The site on bacterial 6-carboxy-5,6,7,8-tetrahydropterin synthase posed a problem of mixed chemistry. Its strands offered small side chains and accessible backbone, its loops held arginines and histidines alongside a leucine, and a helical stretch added a glutamate. A binder had to cover the nonpolar parts of this surface while accommodating polar and charged groups, which are costly to take out of water.

Target sequence: MFRITKEFHFSASHRLTTLPADHQCGRLHGHNYVVEVELSAATLNSHGFVRDYHELAPLKSYIDESFDHRHLNEVLGHDQVTAECLAKHFYDWCKDRLPETSAVRVSETPKTWAEYRP

Starting minibinder sequence: GVREFLRQLIALIERGASDAELEALFMRYESGLNPRDSRHASKAFTNVIFAREDGESNAETAEVARRFLNQ

Modelled complex:
Amino acid sequence: MFRITKEFHFSASHRLTTLPADHQCGRLHGHNYVVEVELSAATLNSHGFVRDYHELAPLKSYIDESFDHRHLNEVLGHDQVTAECLAKHFYDWCKDRLPETSAVRVSETPKTWAEYRP
Amino acid sequence: GVREFLRQLIALIERGASDAELEALFMRYESGLNPRDSRHASKAFTNVIFAREDGESNAETAEVARRFLNQ
């Protein structure tokens, strides 16, 4: 099984409305997010690739136009805006367009990652 | 429109409004804005949130929003 990854970055605000207002994560809060998309394949194409990295450009456009400097609760239309929820959101978006999508990971801080892998 | 949102955002910031009040204001206006004005409002809102987290005073944070109003 061959695997490639690519990282994407955006800044956004969110509020986890199910947490107490005095909880750090329950406040109106901003993060510098990293989204890492993983593609996997058992075989390589004629050029020796899982997929050409340039084919991920639509994801970059989606992130830049819809997520960067946005309020996630508004963008998504609901309050399930944890890193775990974002990982699944981006996984579903990528899987629909890139069949080789095997996982998405989202980071809110340099030391913490959430992964969605079906 | 977006100018009314920004004026009200500034006022809420200056009087120390809660996170819920700030979010409610943004959500109320966002649905009625065209895409250009929506991006402008979202950028202002996000920049305000980051300024507060950087330790800016209410006056300094309101000034961040005021710059978007003056655009």

The 71-residue binder faced the site with its second and third helices. All structures and effects on binding described here were computed, and none was measured. Each mutant was compared with its parent, the best design up to that point.

## Mutant 1: E23L

E23L, in the binder's second helix, was expected to hurt. Glu23 had formed a salt bridge with target Arg15 and a hydrogen bond with target His71. Leucine could supply neither, which was a plausible cause, although the mutant could not be placed on the target reliably enough to read its contacts. The parent stayed unchanged.

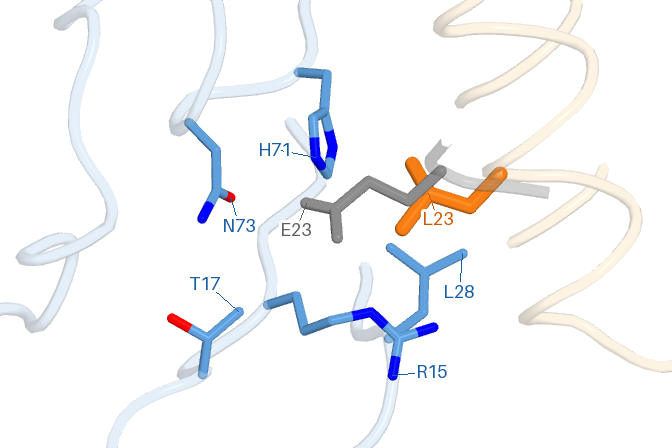
E23L is shown with the old side chain in gray, the new one in orange, and target residues including Arg15 and His71 in blue. Only one of the repeated predictions is pictured each time, with dashes for its possible hydrogen bonds; a bond that most other predictions lack is treated as absent in the text.

## Mutant 2: T46V

In the third helix, T46V was expected to help greatly. Thr46 had rested against target His69, whereas Val46 also reached target Ala12 and Arg70. Binder Ser42 gained a hydrogen bond to the backbone of His69 as well. Valine has nearly the shape of threonine, with a methyl in place of the hydroxyl, so this spot seemed to prefer a nonpolar group. The mutant became the parent.

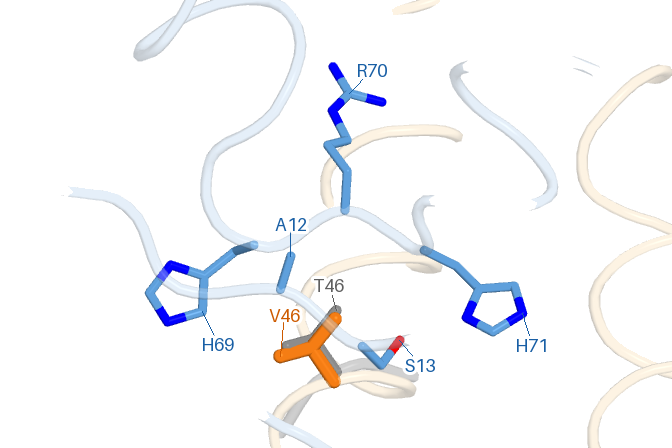
T46V is shown beside target Ala12, His69 and Arg70.

## Mutant 3: E53H

E53H, farther along the third helix, was expected to hurt badly. Glu53 had lain against target His29 and hydrogen-bonded to it and to the backbone of target Gly30. His53 found no lasting contact, perhaps because its shorter, stiffer side chain could not reach the same way. Binder Leu22 also parted from target Leu28, and binder Arg52 no longer sat near target Arg27. The edit was dropped.

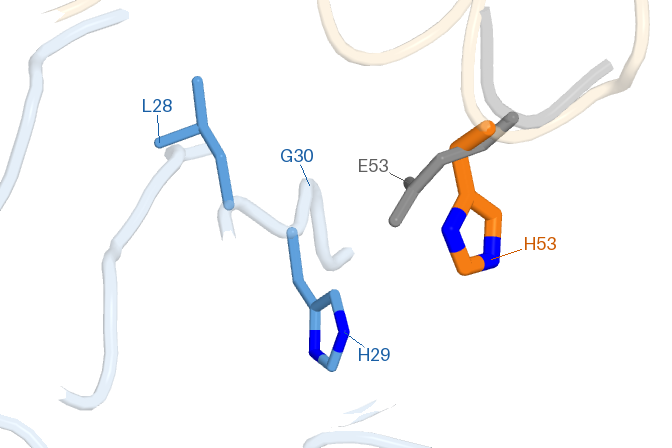
E53H appears with target Leu28, His29 and Gly30.

## Mutant 4: E53W

At the same position, E53W was expected to hurt severely. No dependable bound arrangement emerged, so the contacts of Trp53 were unknown. A bulky indole may have fitted poorly where the slender glutamate had met target His29 and Gly30. The parent kept Glu53.

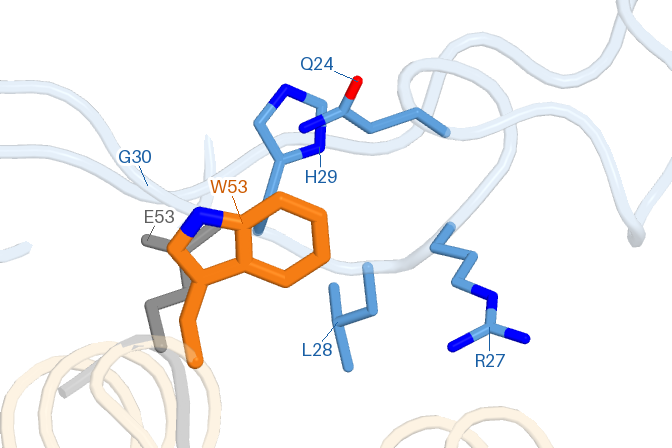
E53W is drawn near target Arg27, Leu28, His29 and Gly30.

## Mutant 5: E23K

The second-helix charge reversal E23K was expected to hurt a great deal. Where Glu23 had paired with target Arg15 and hydrogen-bonded to target His71, lysine would bring a positive charge toward the arginine. Repulsion was a reasonable inference, but the mutant's position on the target remained uncertain. It was set aside.

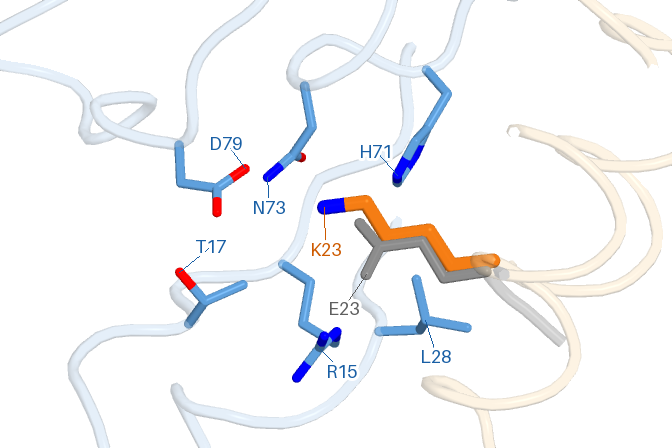
E23K is laid onto the parent's pose, near target Arg15 and His71.

## Mutant 6: E23Y

E23Y was expected to hurt markedly, and it gave no trustworthy model of the complex. Tyrosine can form hydrogen bonds, but it lacks the charge that had paired binder Glu23 with target Arg15. Together with leucine and lysine, it suggested that this position favored a carboxylate. Glu23 stayed.

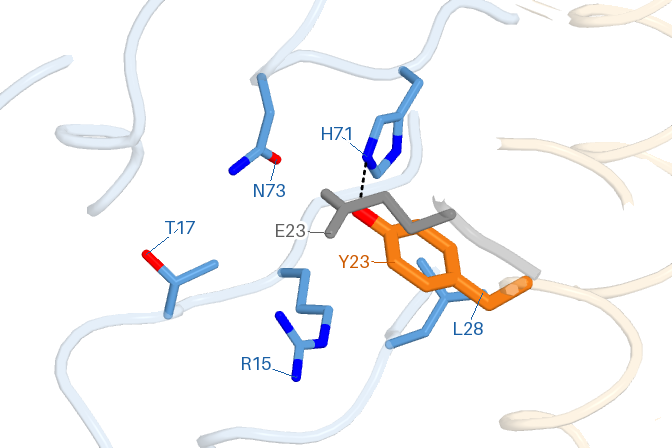
E23Y is shown among target Arg15, Leu28 and His71.

## Mutant 7: K43L

K43L, in the third helix, was expected to hurt. Lys43 had leaned against target His69, and Leu43 did the same, while binder Arg39 gained a hydrogen bond to the backbone of target Asp68. These contacts did not explain the decline. The parent retained its lysine.

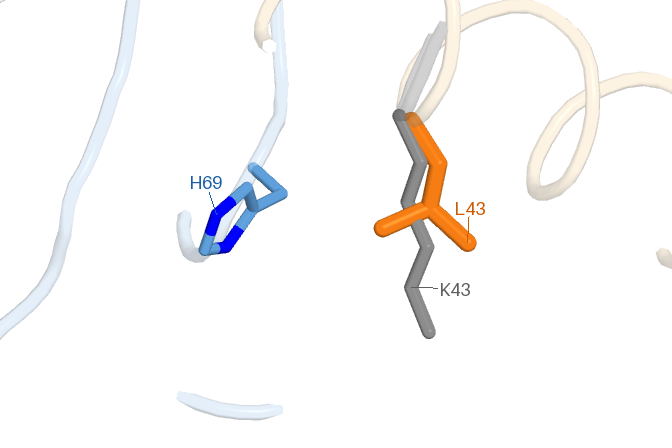
K43L is shown next to target His69.

## Mutant 8: R39E

Reversing a third-helix charge with R39E was expected to hurt substantially. Arg39 had lain against target Arg70 despite their shared positive charge, yet Glu39 only grazed it. Binder Leu22 lost its contact with target Leu28, and binder Ser42 lost its hydrogen bond to the target His69 backbone. Arginines can associate through their long chains and flat ends, and that fit may have outweighed the benefit of opposite charges. The edit was not kept.

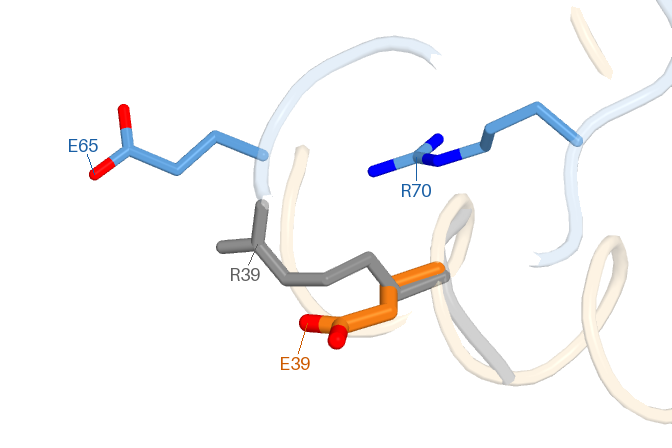
R39E appears with target Glu65 and Arg70.

## Mutant 9: S42R

S42R, one turn along the third helix, was expected to hurt badly. The small Ser42 had sat against target Arg70 and hydrogen-bonded to the backbone of target His69. The mutant's binding mode was unresolved, but an arginine here could have crowded the target loop while adding positive charge beside Arg70. The parent was unchanged.

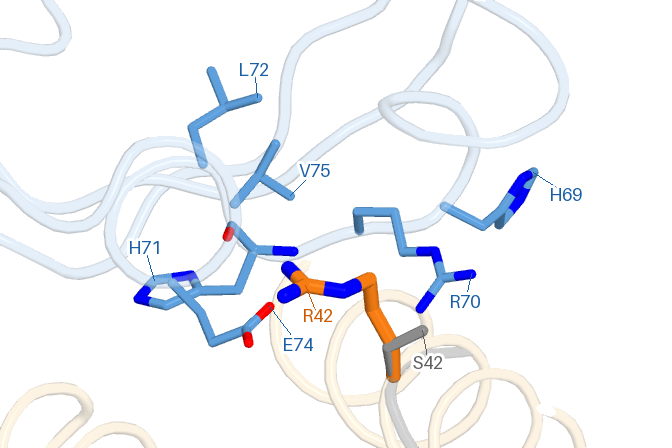
S42R is overlaid on the parent's pose, with target His69, Arg70 and His71.

## Mutant 10: F50I

The third-helix edit F50I was expected to hurt greatly. In the parent, Phe50 had spread across target Ser11, Gly30, His31 and Asn32, all in strands. Glycine leaves backbone open to a flat ring, and the branched isoleucine probably could not cover that surface, though no reliable complex was available to show it. Phe50 was retained.

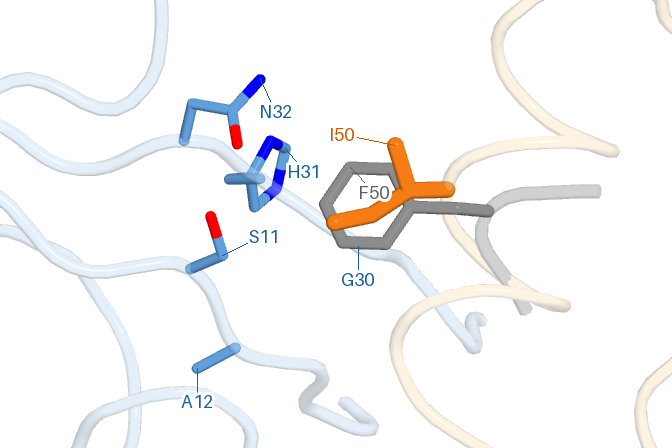
F50I is drawn with target Ser11, Gly30, His31 and Asn32.

## Mutant 11: S42P

S42P was expected to hurt severely. Pro42 kept neither the serine's hydrogen bond to target His69 nor any steady contact, and the binder shifted. Binder Asp19 left target Arg27 and Leu28, binder Glu23 took up contacts with them, and binder Glu30 formed a salt bridge with target Arg15. Proline lacks a backbone amide hydrogen and may have disturbed the third helix, at a cost that the new contacts did not repay. The edit was discarded.

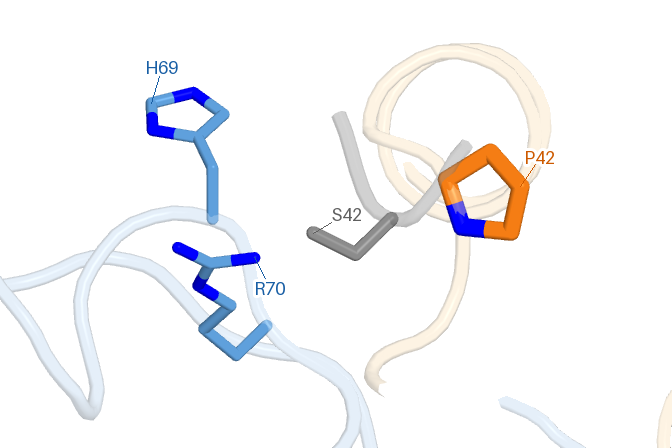
S42P is shown beside target His69 and Arg70.

## Mutant 12: F50H

Exchanging one ring for another, F50H was expected to hurt a great deal. His50 still touched target Gly30 and His31 and made a hydrogen bond to target Ser11, but it lost the phenylalanine's contact with target Asn32. Binder Leu22 and Arg52 also drew away from target Leu28 and Arg27, respectively. A smaller, more polar ring apparently could not replace the broad nonpolar face, and Phe50 stayed.

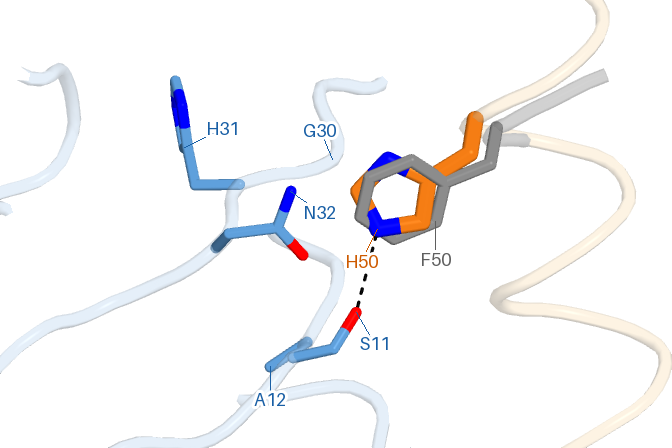
F50H appears among target Ser11, Gly30, His31 and Asn32.

## Mutant 13: F45D

F45D, also in the third helix, was expected to hurt markedly. Phe45 had nestled against target Leu28 and His71, while the mutant could not be positioned with any certainty. Aspartate would remove much of that nonpolar cover and set a charge beside a leucine, either of which could have contributed. The parent kept Phe45.

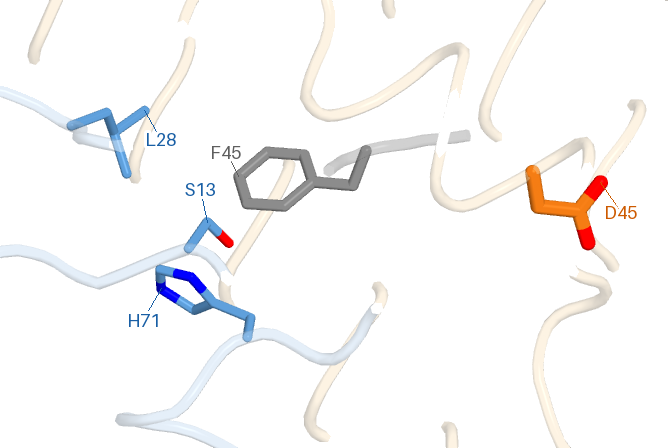
F45D is laid onto the parent's pose, with target Ser13, Leu28 and His71.

## Mutant 14: E53R

E53R was expected to hurt badly. Arg53 preserved a hydrogen bond to the backbone of target Gly30 but gave up the glutamate's contacts with target His29. Binder Asp19 also lost its salt bridge with target Arg27 and its hydrogen bond to the target Leu28 backbone. Reaching Gly30 thus seemed insufficient, and the long, positive side chain may have unsettled the neighboring interface. The edit was dropped.

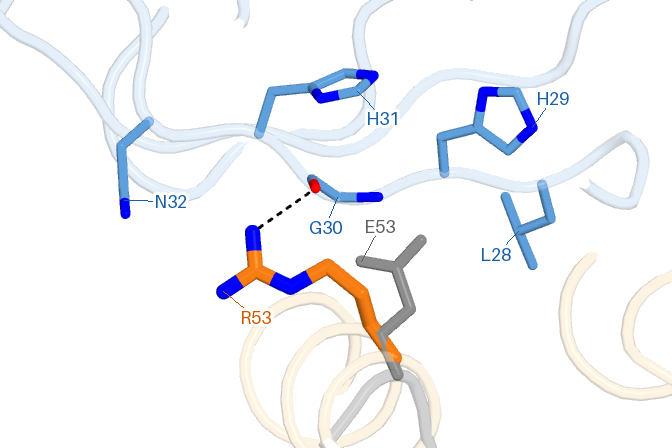
E53R is drawn near target Leu28, His29 and Gly30.

## Mutant 15: F50S

The edit F50S was expected to hurt substantially. How this mutant sat on the target was unclear, but serine was probably too small and polar to cover target Ser11, Gly30, His31 and Asn32 as Phe50 had. The parent again stayed as it was.

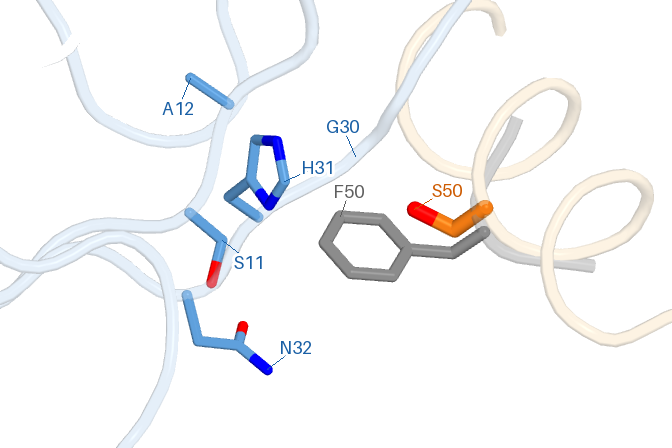
F50S is overlaid on the parent's pose, with target Ser11, Gly30, His31 and Asn32.

## Mutant 16: E30I

In the second helix, E30I was expected to help. Glu30 had pressed against target Glu74, bringing negative charges together. Ile30 kept the contact without the charge, so relief of repulsion was a likely explanation. The gain came even though binder Ser42 lost its hydrogen bond to the backbone of target His69. This mutant, carrying T46V and E30I, became the parent.

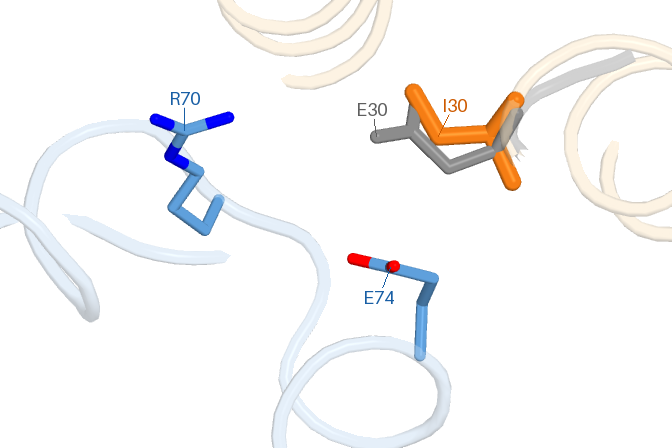
E30I is shown with target Arg70 and Glu74.

## Mutant 17: V46T

Restoring the original residue with V46T was expected to hurt greatly. Thr46 still met target His69 and Arg70 but lost the valine's contact with target Ala12, and binder Phe50 no longer reached target Asn32. The result mirrored T46V in a different parent, supporting the inference that a methyl suited this spot better than a hydroxyl. Val46 was retained.

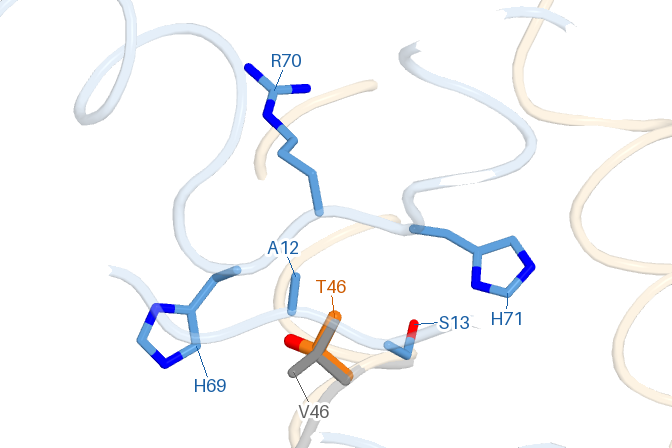
V46T appears beside target Ala12, His69 and Arg70.

## Mutant 18: E53Q

E53Q was expected to help. Gln53 kept a hydrogen bond to the backbone of target Gly30 and settled against that residue, while giving up the glutamate's contacts with target His29. Binder Met27 also gained a contact with target Asn73. Neither the negative charge nor the bond to His29 therefore appeared essential. Unlike histidine, tryptophan and arginine, glutamine preserved the glutamate's size and shape, and its neutral amide may have been easier to bury near backbone. The edit was carried into a new parent.

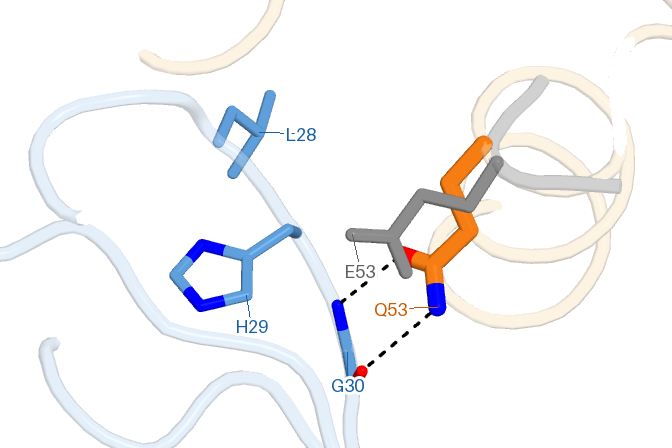
E53Q is drawn with target Leu28, His29 and Gly30.

## Mutant 19: F50L

F50L was expected to hurt severely. Leu50 touched only target Gly30, losing the phenylalanine's contacts with target Ser11, His31 and Asn32, and binder Met27 parted from target Asn73. Hydrophobicity alone seemed inadequate without the breadth of the phenyl ring. The parent kept Phe50.

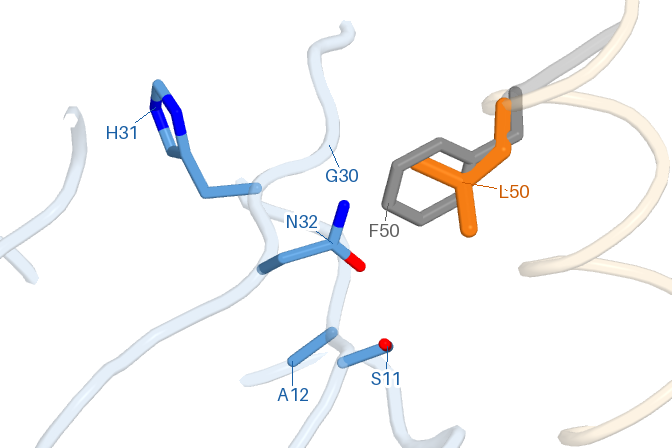
F50L is shown among target Ser11, Gly30, His31 and Asn32.

## What the predictions favored

The best design was mutant 18, which combined E30I, T46V and E53Q. It was predicted to bind far better than the starting design, and its interface was modelled with confidence.

Final sequence: GVREFLRQLIALIERGASDAELEALFMRYISGLNPRDSRHASKAFVNVIFARQDGESNAETAEVARRFLNQ

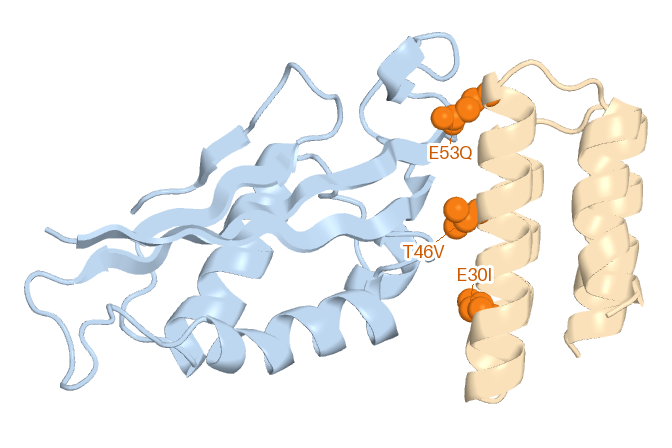
The whole final complex is shown with the target in pale blue, the binder in pale orange, and the side chains that differ from the start as orange spheres.

On the binder's third helix, the predictions favored a nonpolar center: Phe45 against target Leu28 and His71, a compact Val46 reaching target Ala12, and the broad ring of Phe50 across the target strands. Aspartate at 45, threonine at 46 and every smaller side chain tried at 50 were expected to hurt greatly. At 53, a flexible polar side chain of medium length was preferred beside target Gly30, with glutamine ahead of glutamate, and both rings and arginine far behind. Small Ser42 was favored over arginine or proline, and Lys43, for unclear reasons, over leucine.

On the second helix, the predictions favored an acid at 23, facing target Arg15 and His71, and uncharged isoleucine over an acid at 30, beside target Glu74. Other binder residues, including Asp19, Leu22, Phe26, Met27 and Ile49, contributed to the modelled interface but were never varied, so their preferences remained unknown. Charge alone was an incomplete guide, since binder Arg39 was strongly preferred to glutamate even next to target Arg70. Overall, the predictions favored a binder that kept its aromatic cover and its salt bridge to target Arg15, and that removed like charges only where the close fit survived.